The starting design is a 68-residue helical minibinder directed at dTDP-4-dehydrorhamnose 3,5-epimerase from Deinococci. How it sits is uncertain, as modelling gives it no reliable position on the target.

Target sequence: MELVPQSIPDVKLLVPKVHRDARGFFLERWRADASAVAGLPSRWAQDNHSRSGRGTLRGLHYQLAAHAQGKLVGVTRGRVLDVAVDLRRGSPTFGQHVKAVLDDENLHQLWVPPGFAHGFLVLSDVADVLYKVDQPYAPAAERGVRWDDPTLAIDWGLDAAPGLEPTLSPKDAALPRLEAAEFDFGYA

Starting binder: RRLTRAQFEAAMDRLRQLARRKRRGQLSDKQVRFILANLREVRERLSPAEAAEFDAFLEEHFGEYWGR

Here is the predicted structure of the unmutated complex.
Amino acid sequence: MELVPQSIPDVKLLVPKVHRDARGFFLERWRADASAVAGLPSRWAQDNHSRSGRGTLRGLHYQLAAHAQGKLVGVTRGRVLDVAVDLRRGSPTFGQHVKAVLDDENLHQLWVPPGFAHGFLVLSDVADVLYKVDQPYAPAAERGVRWDDPTLAIDWGLDAAPGLEPTLSPKDAALPRLEAAEFDFGYA
Amino acid sequence: RRLTRAQFEAAMDRLRQLARRKRRGQLSDKQVRFILANLREVRERLSPAEAAEFDAFLEEHFGEYWGR
């Protein structure tokens, strides 16, 4: 297992060792005792699972600083474009984002640190997204930024996928633009 | 606390991106001011040489928003 820093260095890609044979594959998705995971949480509060169809876009979500979550995100079936947005005020990368393709062939996971907004777009017919969080869901602290915010300028790859129209929940479709969003993360 | 060289380069890349999008009319004045307000905090963590480079870029590309 290897941790690969991304264009925002606090965002990490976990590249697993995958053991493959004629029956399929085996991997250790996470190990608490491996030196390669140093700097990630040693404890997790909650594991989450979603199943979504093609074109589903969930996000961009976070919880306010008192309940901030780090997320270790992976895909066990299908393929998604996973996105992490830096919302830490004073960060040299504030308002920048990282994208990673997570799928059931590469078996990569993305570490989305506290202070980042998270979302994903389903590229396959069905995707199972599983992620660990280091703080529990706190609905009163849940906030978001709209997926198509012009300041963030996230390229979701829709031009390369003709006929793919994003489908969002009403709540996600109504999320504010960055300049109107509530967030309180610092950078130290 | 000072930023690393890599963190300084990331801040400059953000400025270049912001400048390009401003020139293309893709951002309102409000959106530009929002991002520049965050970058003032970053400026305080730069070395004198890095701050000079940062300030020169802002003067050239964002003069109407920066300075005084």
């Amino acid at each position: 297992m290897e941790l690969v820093p991304q264009s925002i260095p606090d965002v990490k890609l976990l590249v697993p060792k995958v053991h493959r044979d004629a029956r399929g594959f085996f991997l250790e998705r996470w190990r608490a005792d491996a030196s390669a995971v140093a700097g990630l949480p040693s404890r997790w509060a909650q594991d989450n699972h979603s199943r979504s169809g093609r074109g589903t876009l969930r996000g961009l979500h976070y919880q306010l600083a008192a309940h901030a979550q780090g997320k270790l995100v992976g895909v066990t079936r299908g393929r998604v474009l996973d996105v992490a947005v830096d919302l830490r005020r004073g960060s040299p990368t504030f308002g920048q984002h990282v994208k990673a393709v997570l799928d059931d062939e590469n078996l990569h996971q993305l570490w989305v640190p506290p202070g980042f907004a998270h979302g994903f777009l389903v590229l396959s017919d069905v995707a199972d997204v599983l992620y660990k969080v280091d703080q529990p869901y706190a609905p009163a602290a849940e906030r978001g930024v709209r997926w198509d915010d012009p300041t963030l300028a996230i390229d979701w790859g829709l031009d390369a996928a003709p006929g793919l129209e994003p489908t969002l929940s009403p709540k996600d479709a109504a999320l504010p633009r960055l300049e109107a969003a509530e967030f309180d993360f610092g950078y130290a | 606390r000072r930023l690393t060289r890599a963190q300084f380069e990331a801040a400059m890349d953000r400025l270049r991106q912001l400048a390009r999008r401003k020139r293309r009319g893709q951002l309102s004045d409000k959106q530009v001011r929002f991002i520049l307000a965050n970058l003032r905090e970053v400026r305080e963590r730069l070395s004198p040489a890095e701050a000079a480079e940062f300030d020169a870029f802002l003067e050239e590309h964002f003069g109407e928003y920066w300075g005084r």

All structures and changes in binding described here come from computation, not experiment. Each step makes one or more swaps in the binder and is compared with the reference, the best design up to that point.

## Step 1: position 11

What does p.Ala11Lys do in the binder's first helix?

Result: The swap is predicted to impair binding. A methyl group becomes a long, positively charged chain, but neither version has a trustworthy pose, so no contact explains the loss.

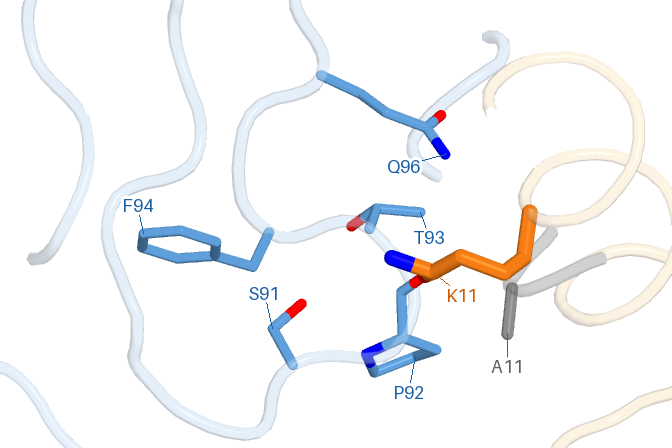
Close-up of p.Ala11Lys with target Pro92, Thr93 and Phe94, showing the old side chain in gray, the new one in orange and target residues in blue. Here and below, any dashes link polar atoms that lie close in one sampled model; only those that persist from model to model count as bonds in the text.

## Step 2: position 42

How does p.Val42Leu, in the second helix, compare?

Result: Predicted affinity is essentially unchanged. Leucine is larger and generally suits helices better, yet the binder's placement stays uncertain. Val42 remains.

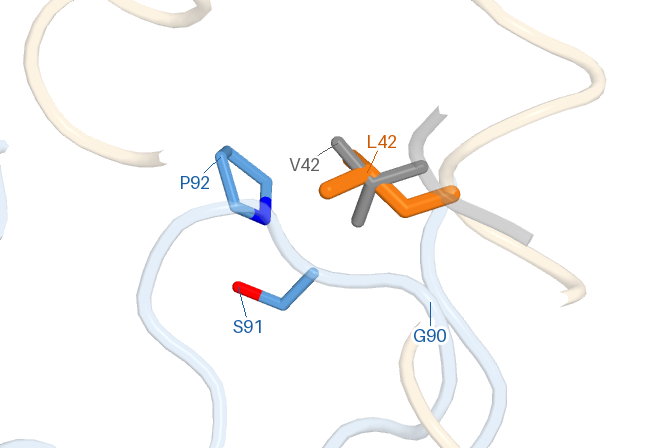
The p.Val42Leu swap with target Gly90, Ser91 and Pro92.

## Step 3: positions 14, 21 and 38

What follows from p.Arg14Val + p.Arg21Phe + p.Asn38Arg?

Result: The trio underperforms in silico. Two arginines in the first helix become hydrophobic, and the second helix gains an arginine. No dependable pose emerges, and the loss cannot be assigned to any one swap.

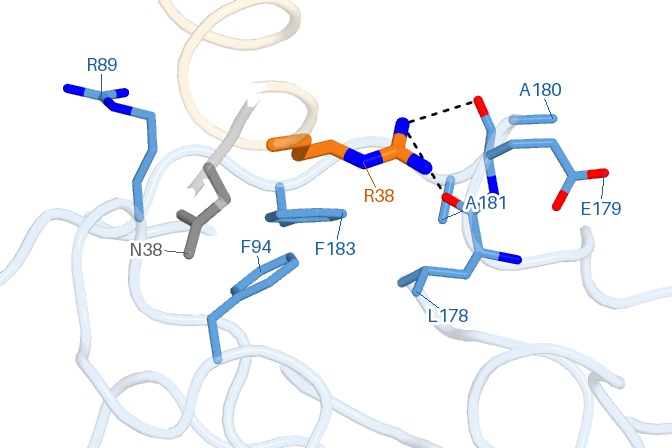
The p.Asn38Arg swap with target Arg89, Phe94, Leu178 and Phe183.

## Step 4: position 34

What is the effect of p.Phe34Trp in the second helix?

Result: Predicted affinity decreases. Tryptophan keeps the aromatic character while adding bulk and a polar NH group. With both poses unresolved, the cause remains open.

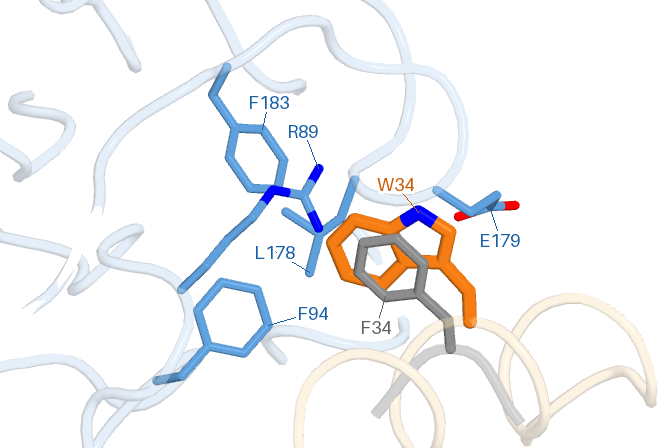
The p.Phe34Trp swap with target Phe94, Leu178, Glu179 and Phe183.

## Step 5: positions 1, 35 and 38

How does the binder fare with p.Arg1Asn + p.Ile35Ala + p.Asn38Tyr?

Result: This combination is predicted to impair binding. It removes a charge at the N-terminus and, in the second helix, trims one side chain and makes another aromatic. There are no reliable contacts to interpret, and the starting design is still the reference.

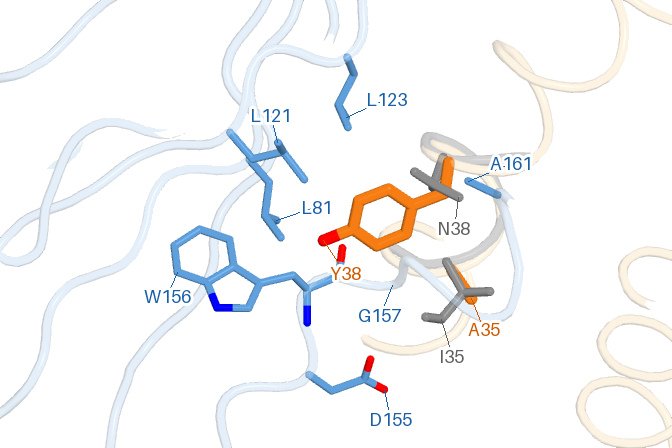
The p.Asn38Tyr and p.Ile35Ala swaps, with the old binder overlaid on the new pose, near target Leu121, Leu123 and Trp156.

## Step 6: position 21

What does p.Arg21Leu do in the first helix?

Result: Predicted affinity increases sharply. The binder now adopts a well-defined pose, in which its Leu21 rests against target Ala153. A nonpolar side chain plausibly suits that small hydrophobic surface better than a charged one. Phenylalanine appeared here in step 3, but its companion swaps obscure its own effect. The Leu21 design becomes the reference.

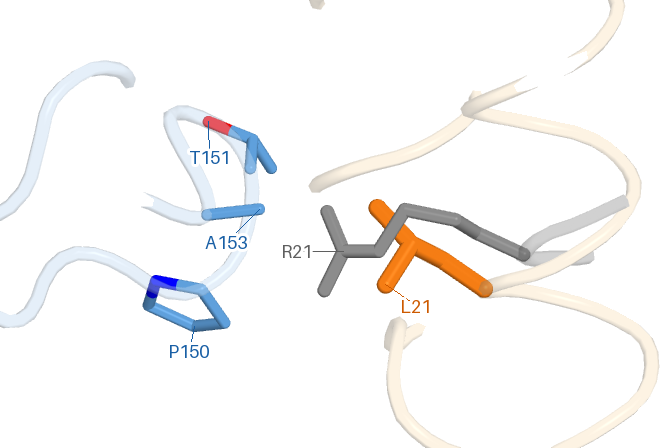
The p.Arg21Leu swap with target Pro150, Thr151 and Ala153.

## Step 7: position 35

How does p.Ile35Met in the second helix affect the design?

Result: It outperforms the reference in silico. Binder Ile35 lies against target Thr151, while Met35 keeps that contact and also reaches target Phe94. The longer, more flexible chain probably bridges the two more easily, and its sulfur is a good partner for an aromatic ring. Met35 is carried forward with Leu21.

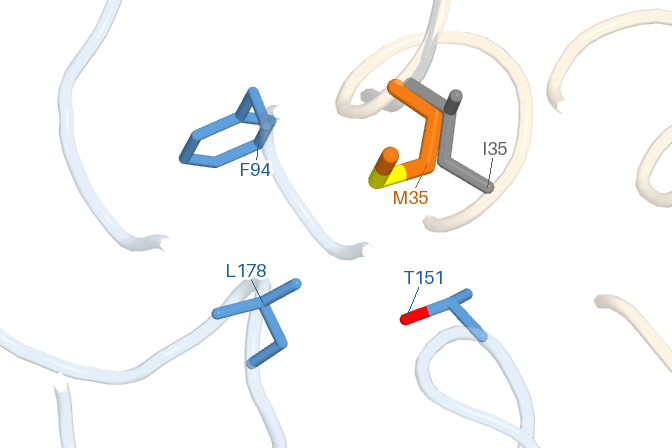
The p.Ile35Met swap with target Phe94, Thr151 and Leu178.

## Step 8: position 31

What happens with p.Gln31Ala in the second helix?

Result: The variant performs about as well as the reference in silico. Binder Gln31 nestles against target Thr151 and Glu179 and hydrogen-bonds to the latter, whereas alanine only grazes them. A hydrogen bond from binder Asn38 to target Arg89 also disappears. These bonds may add little because water can satisfy the same groups. The reference keeps Gln31.

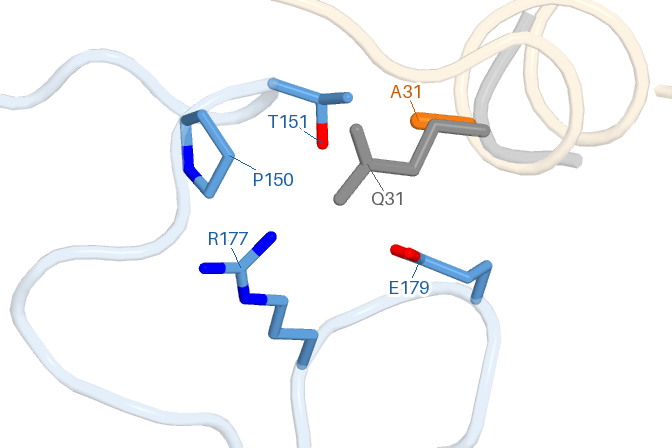
The p.Gln31Ala swap with target Thr151, Arg177 and Glu179.

## Step 9: positions 14, 34 and 45

What comes of p.Arg14Tyr + p.Phe34Lys + p.Arg45Tyr?

Result: Predicted affinity decreases steeply, and the defined pose is lost. In the reference, binder Arg14 hydrogen-bonds to the backbone of target Gly95 and Thr151 and lies along Gly95 and Gln96. Binder Phe34 sits against target Phe94, Leu178, Glu179 and Phe183, while binder Arg45 bonds to the backbone of target Tyr187.

Tyrosine cannot match arginine's array of hydrogen-bond donors, and lysine brings a charge to a largely hydrophobic patch. Any of these changes could contribute.

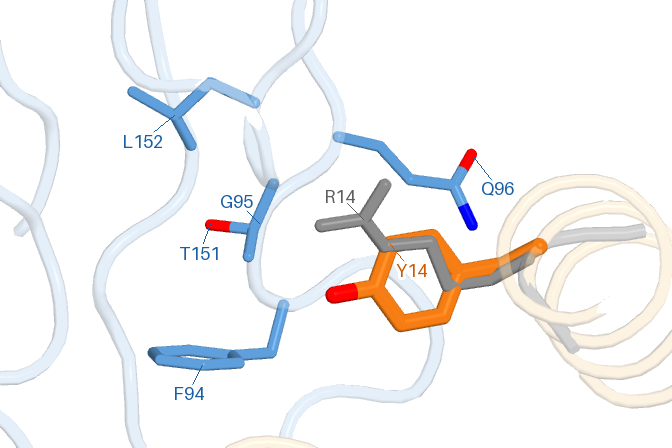
The p.Arg14Tyr swap, overlaid on the reference pose, with target Gly95, Gln96 and Thr151.

## Step 10: positions 11, 34 and 41

How does p.Ala11Val + p.Phe34Arg + p.Glu41Asp compare?

Result: The set underperforms badly in silico and has no reliable pose. In the reference, binder Ala11 just brushes target Pro92, and binder Glu41 leans on target Gly90. Replacing Phe34, with its broader nonpolar contact, by a charged residue is a likely cause, though the other swaps may share the blame.

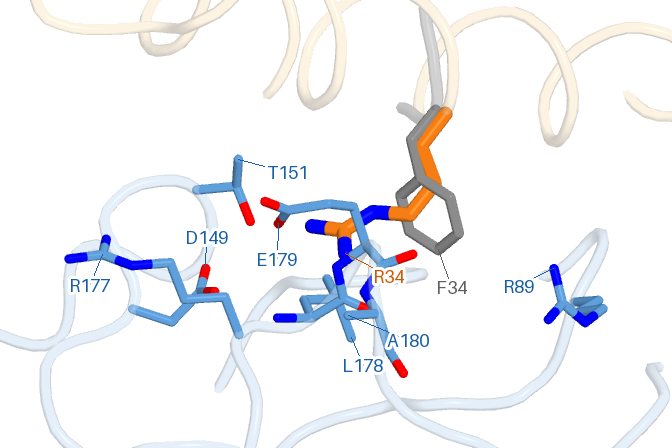
The p.Phe34Arg swap, overlaid on the reference pose, with target Arg89, Leu178 and Glu179.

## Step 11: positions 11, 30 and 34

What is the effect of p.Ala11Arg + p.Lys30Arg + p.Phe34Gln?

Result: Together they are predicted to impair binding severely, and the placement becomes uncertain. Binder Lys30 lies against target Glu179, and arginine preserves its charge. The other swaps are more drastic: position 11 gains bulk beside target Pro92, and position 34 trades its ring for an amide. Even an uncharged polar group may suit the hydrophobic patch poorly, but this step does not isolate that effect.

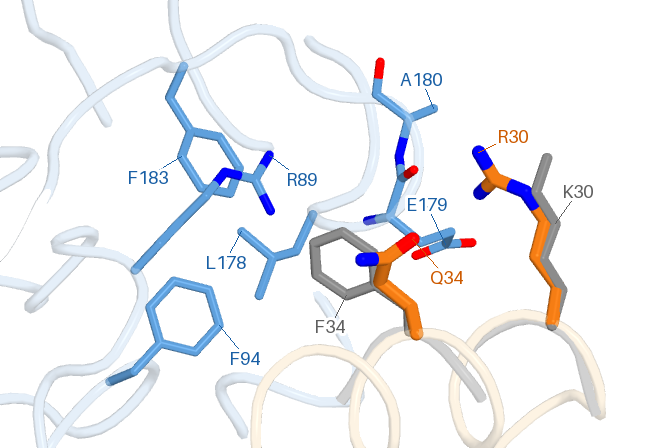
The p.Phe34Gln and p.Lys30Arg swaps, overlaid on the reference pose, with target Phe94, Leu178, Glu179 and Phe183.

## Step 12: positions 14, 31 and 34

Where does p.Arg14Gly + p.Gln31Ala + p.Phe34Leu leave the design?

Result: There is a large decrease in predicted affinity, and no settled pose. Ala31 alone made little difference in step 8, which points toward the other two swaps. Glycine removes the side chain with which binder Arg14 grips the target backbone, and it tends to weaken helices. Leucine stays hydrophobic but may cover less of the patch than Phe34.

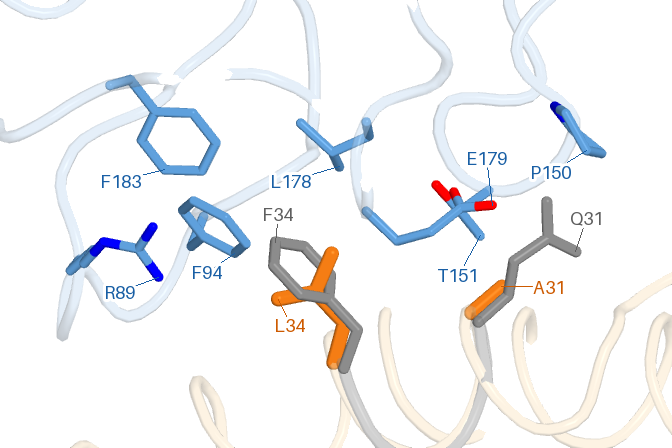
The p.Phe34Leu and p.Gln31Ala swaps, overlaid on the reference pose, with target Phe94, Thr151, Leu178 and Glu179.

## Step 13: position 17

What does p.Gln17Lys do in the first helix?

Result: Predicted affinity decreases. Binder Gln17 makes only glancing contact with target Leu152 and Ala153, and lysine skims these plus His97. The added charge may be unwelcome beside nonpolar residues, although such faint contacts explain little. Gln17 stays.

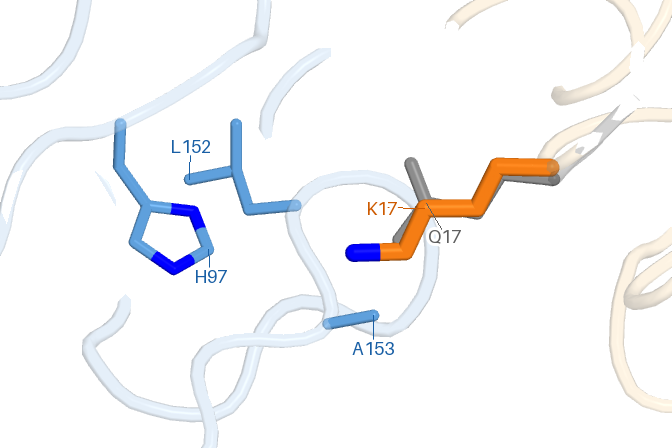
The p.Gln17Lys swap with target His97, Leu152 and Ala153.

## Step 14: position 10

How does p.Ala10Thr fare in the same helix?

Result: It underperforms in silico. The binder's backbone hydrogen bond to target Gln96 persists, and threonine adds contact with target Thr93, so the contacts do not account for the loss. One possibility is that a β-branched side chain suits this helix less well than alanine. Ala10 is retained.

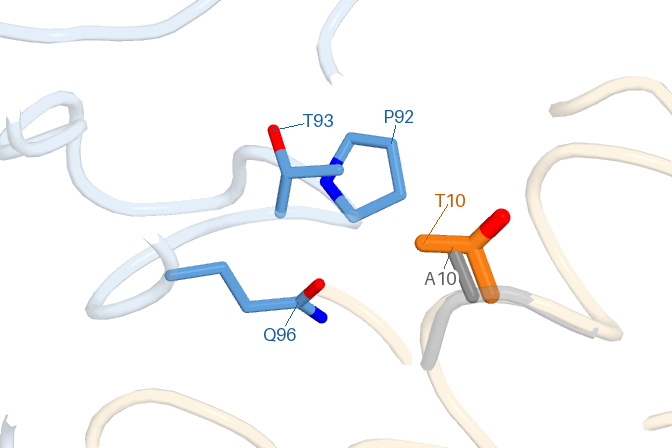
The p.Ala10Thr swap with target Pro92, Thr93 and Gln96.

## Step 15: positions 3, 28 and 41

What follows from p.Leu3Phe + p.Ser28Thr + p.Glu41Leu?

Result: The combination is predicted to improve binding greatly. In the binder's N-terminal loop, Leu3 touches target Pro92, while Phe3 also meets target Tyr187. In the second helix, Glu41 contacts target Gly90, while Leu41 extends to target Arg89. Loop position 28 has no consistent target contact in either form.

Broader nonpolar packing probably outweighs the loss of the hydrogen bond between binder Arg45 and the backbone of target Tyr187, though no single swap can be credited. All three are carried forward.

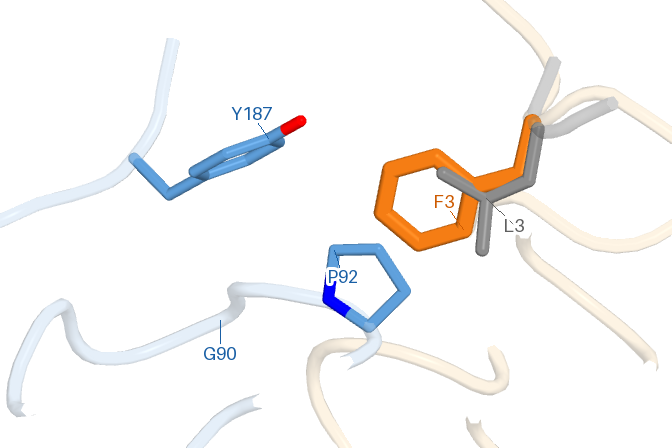
The p.Leu3Phe swap with target Gly90, Pro92 and Tyr187.

## The design and its target

The best design overall is p.Leu3Phe + p.Arg21Leu + p.Ser28Thr + p.Ile35Met + p.Glu41Leu. It far outperforms the start in silico, and its interface is modelled with confidence.

Final binder: RRFTRAQFEAAMDRLRQLARLKRRGQLTDKQVRFMLANLRLVRERLSPAEAAEFDAFLEEHFGEYWGR

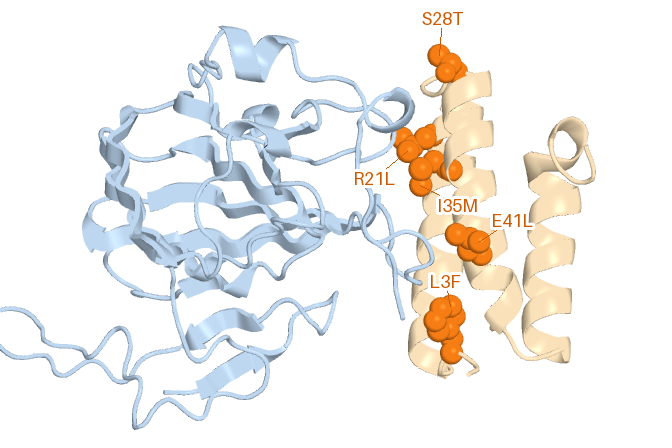
The final complex, with the target in pale blue, the binder in pale orange and side chains that differ from the start as orange spheres.

The predictions favor nonpolar coverage of a site made mostly of target loops. The clearest single gains come from binder Leu21 against target Ala153 and binder Met35 across target Phe94 and Thr151. Binder Phe34 covers the patch around target Phe94, Leu178 and Phe183. Every variant replacing it fared worse, although only tryptophan was tried alone, before the pose was defined. Binder Phe3, Leu41 and Val42 extend the packing over target Arg89, Gly90, Pro92 and Tyr187, while binder Leu27 covers target Pro150 and Thr151.

Among polar contacts, the predictions favor keeping binder Arg14 bonded to the target backbone at Gly95 and Thr151, though it was only ever changed in groups. Binder Gln7 and the backbone of Ala10 add hydrogen bonds to target Tyr187 and Gln96, respectively, while the bond from binder Gln31 appears dispensable. The predictions argue against arginine at binder position 21, lysine at 11 or 17, threonine at 10 and, more tentatively, charged or polar side chains at 34.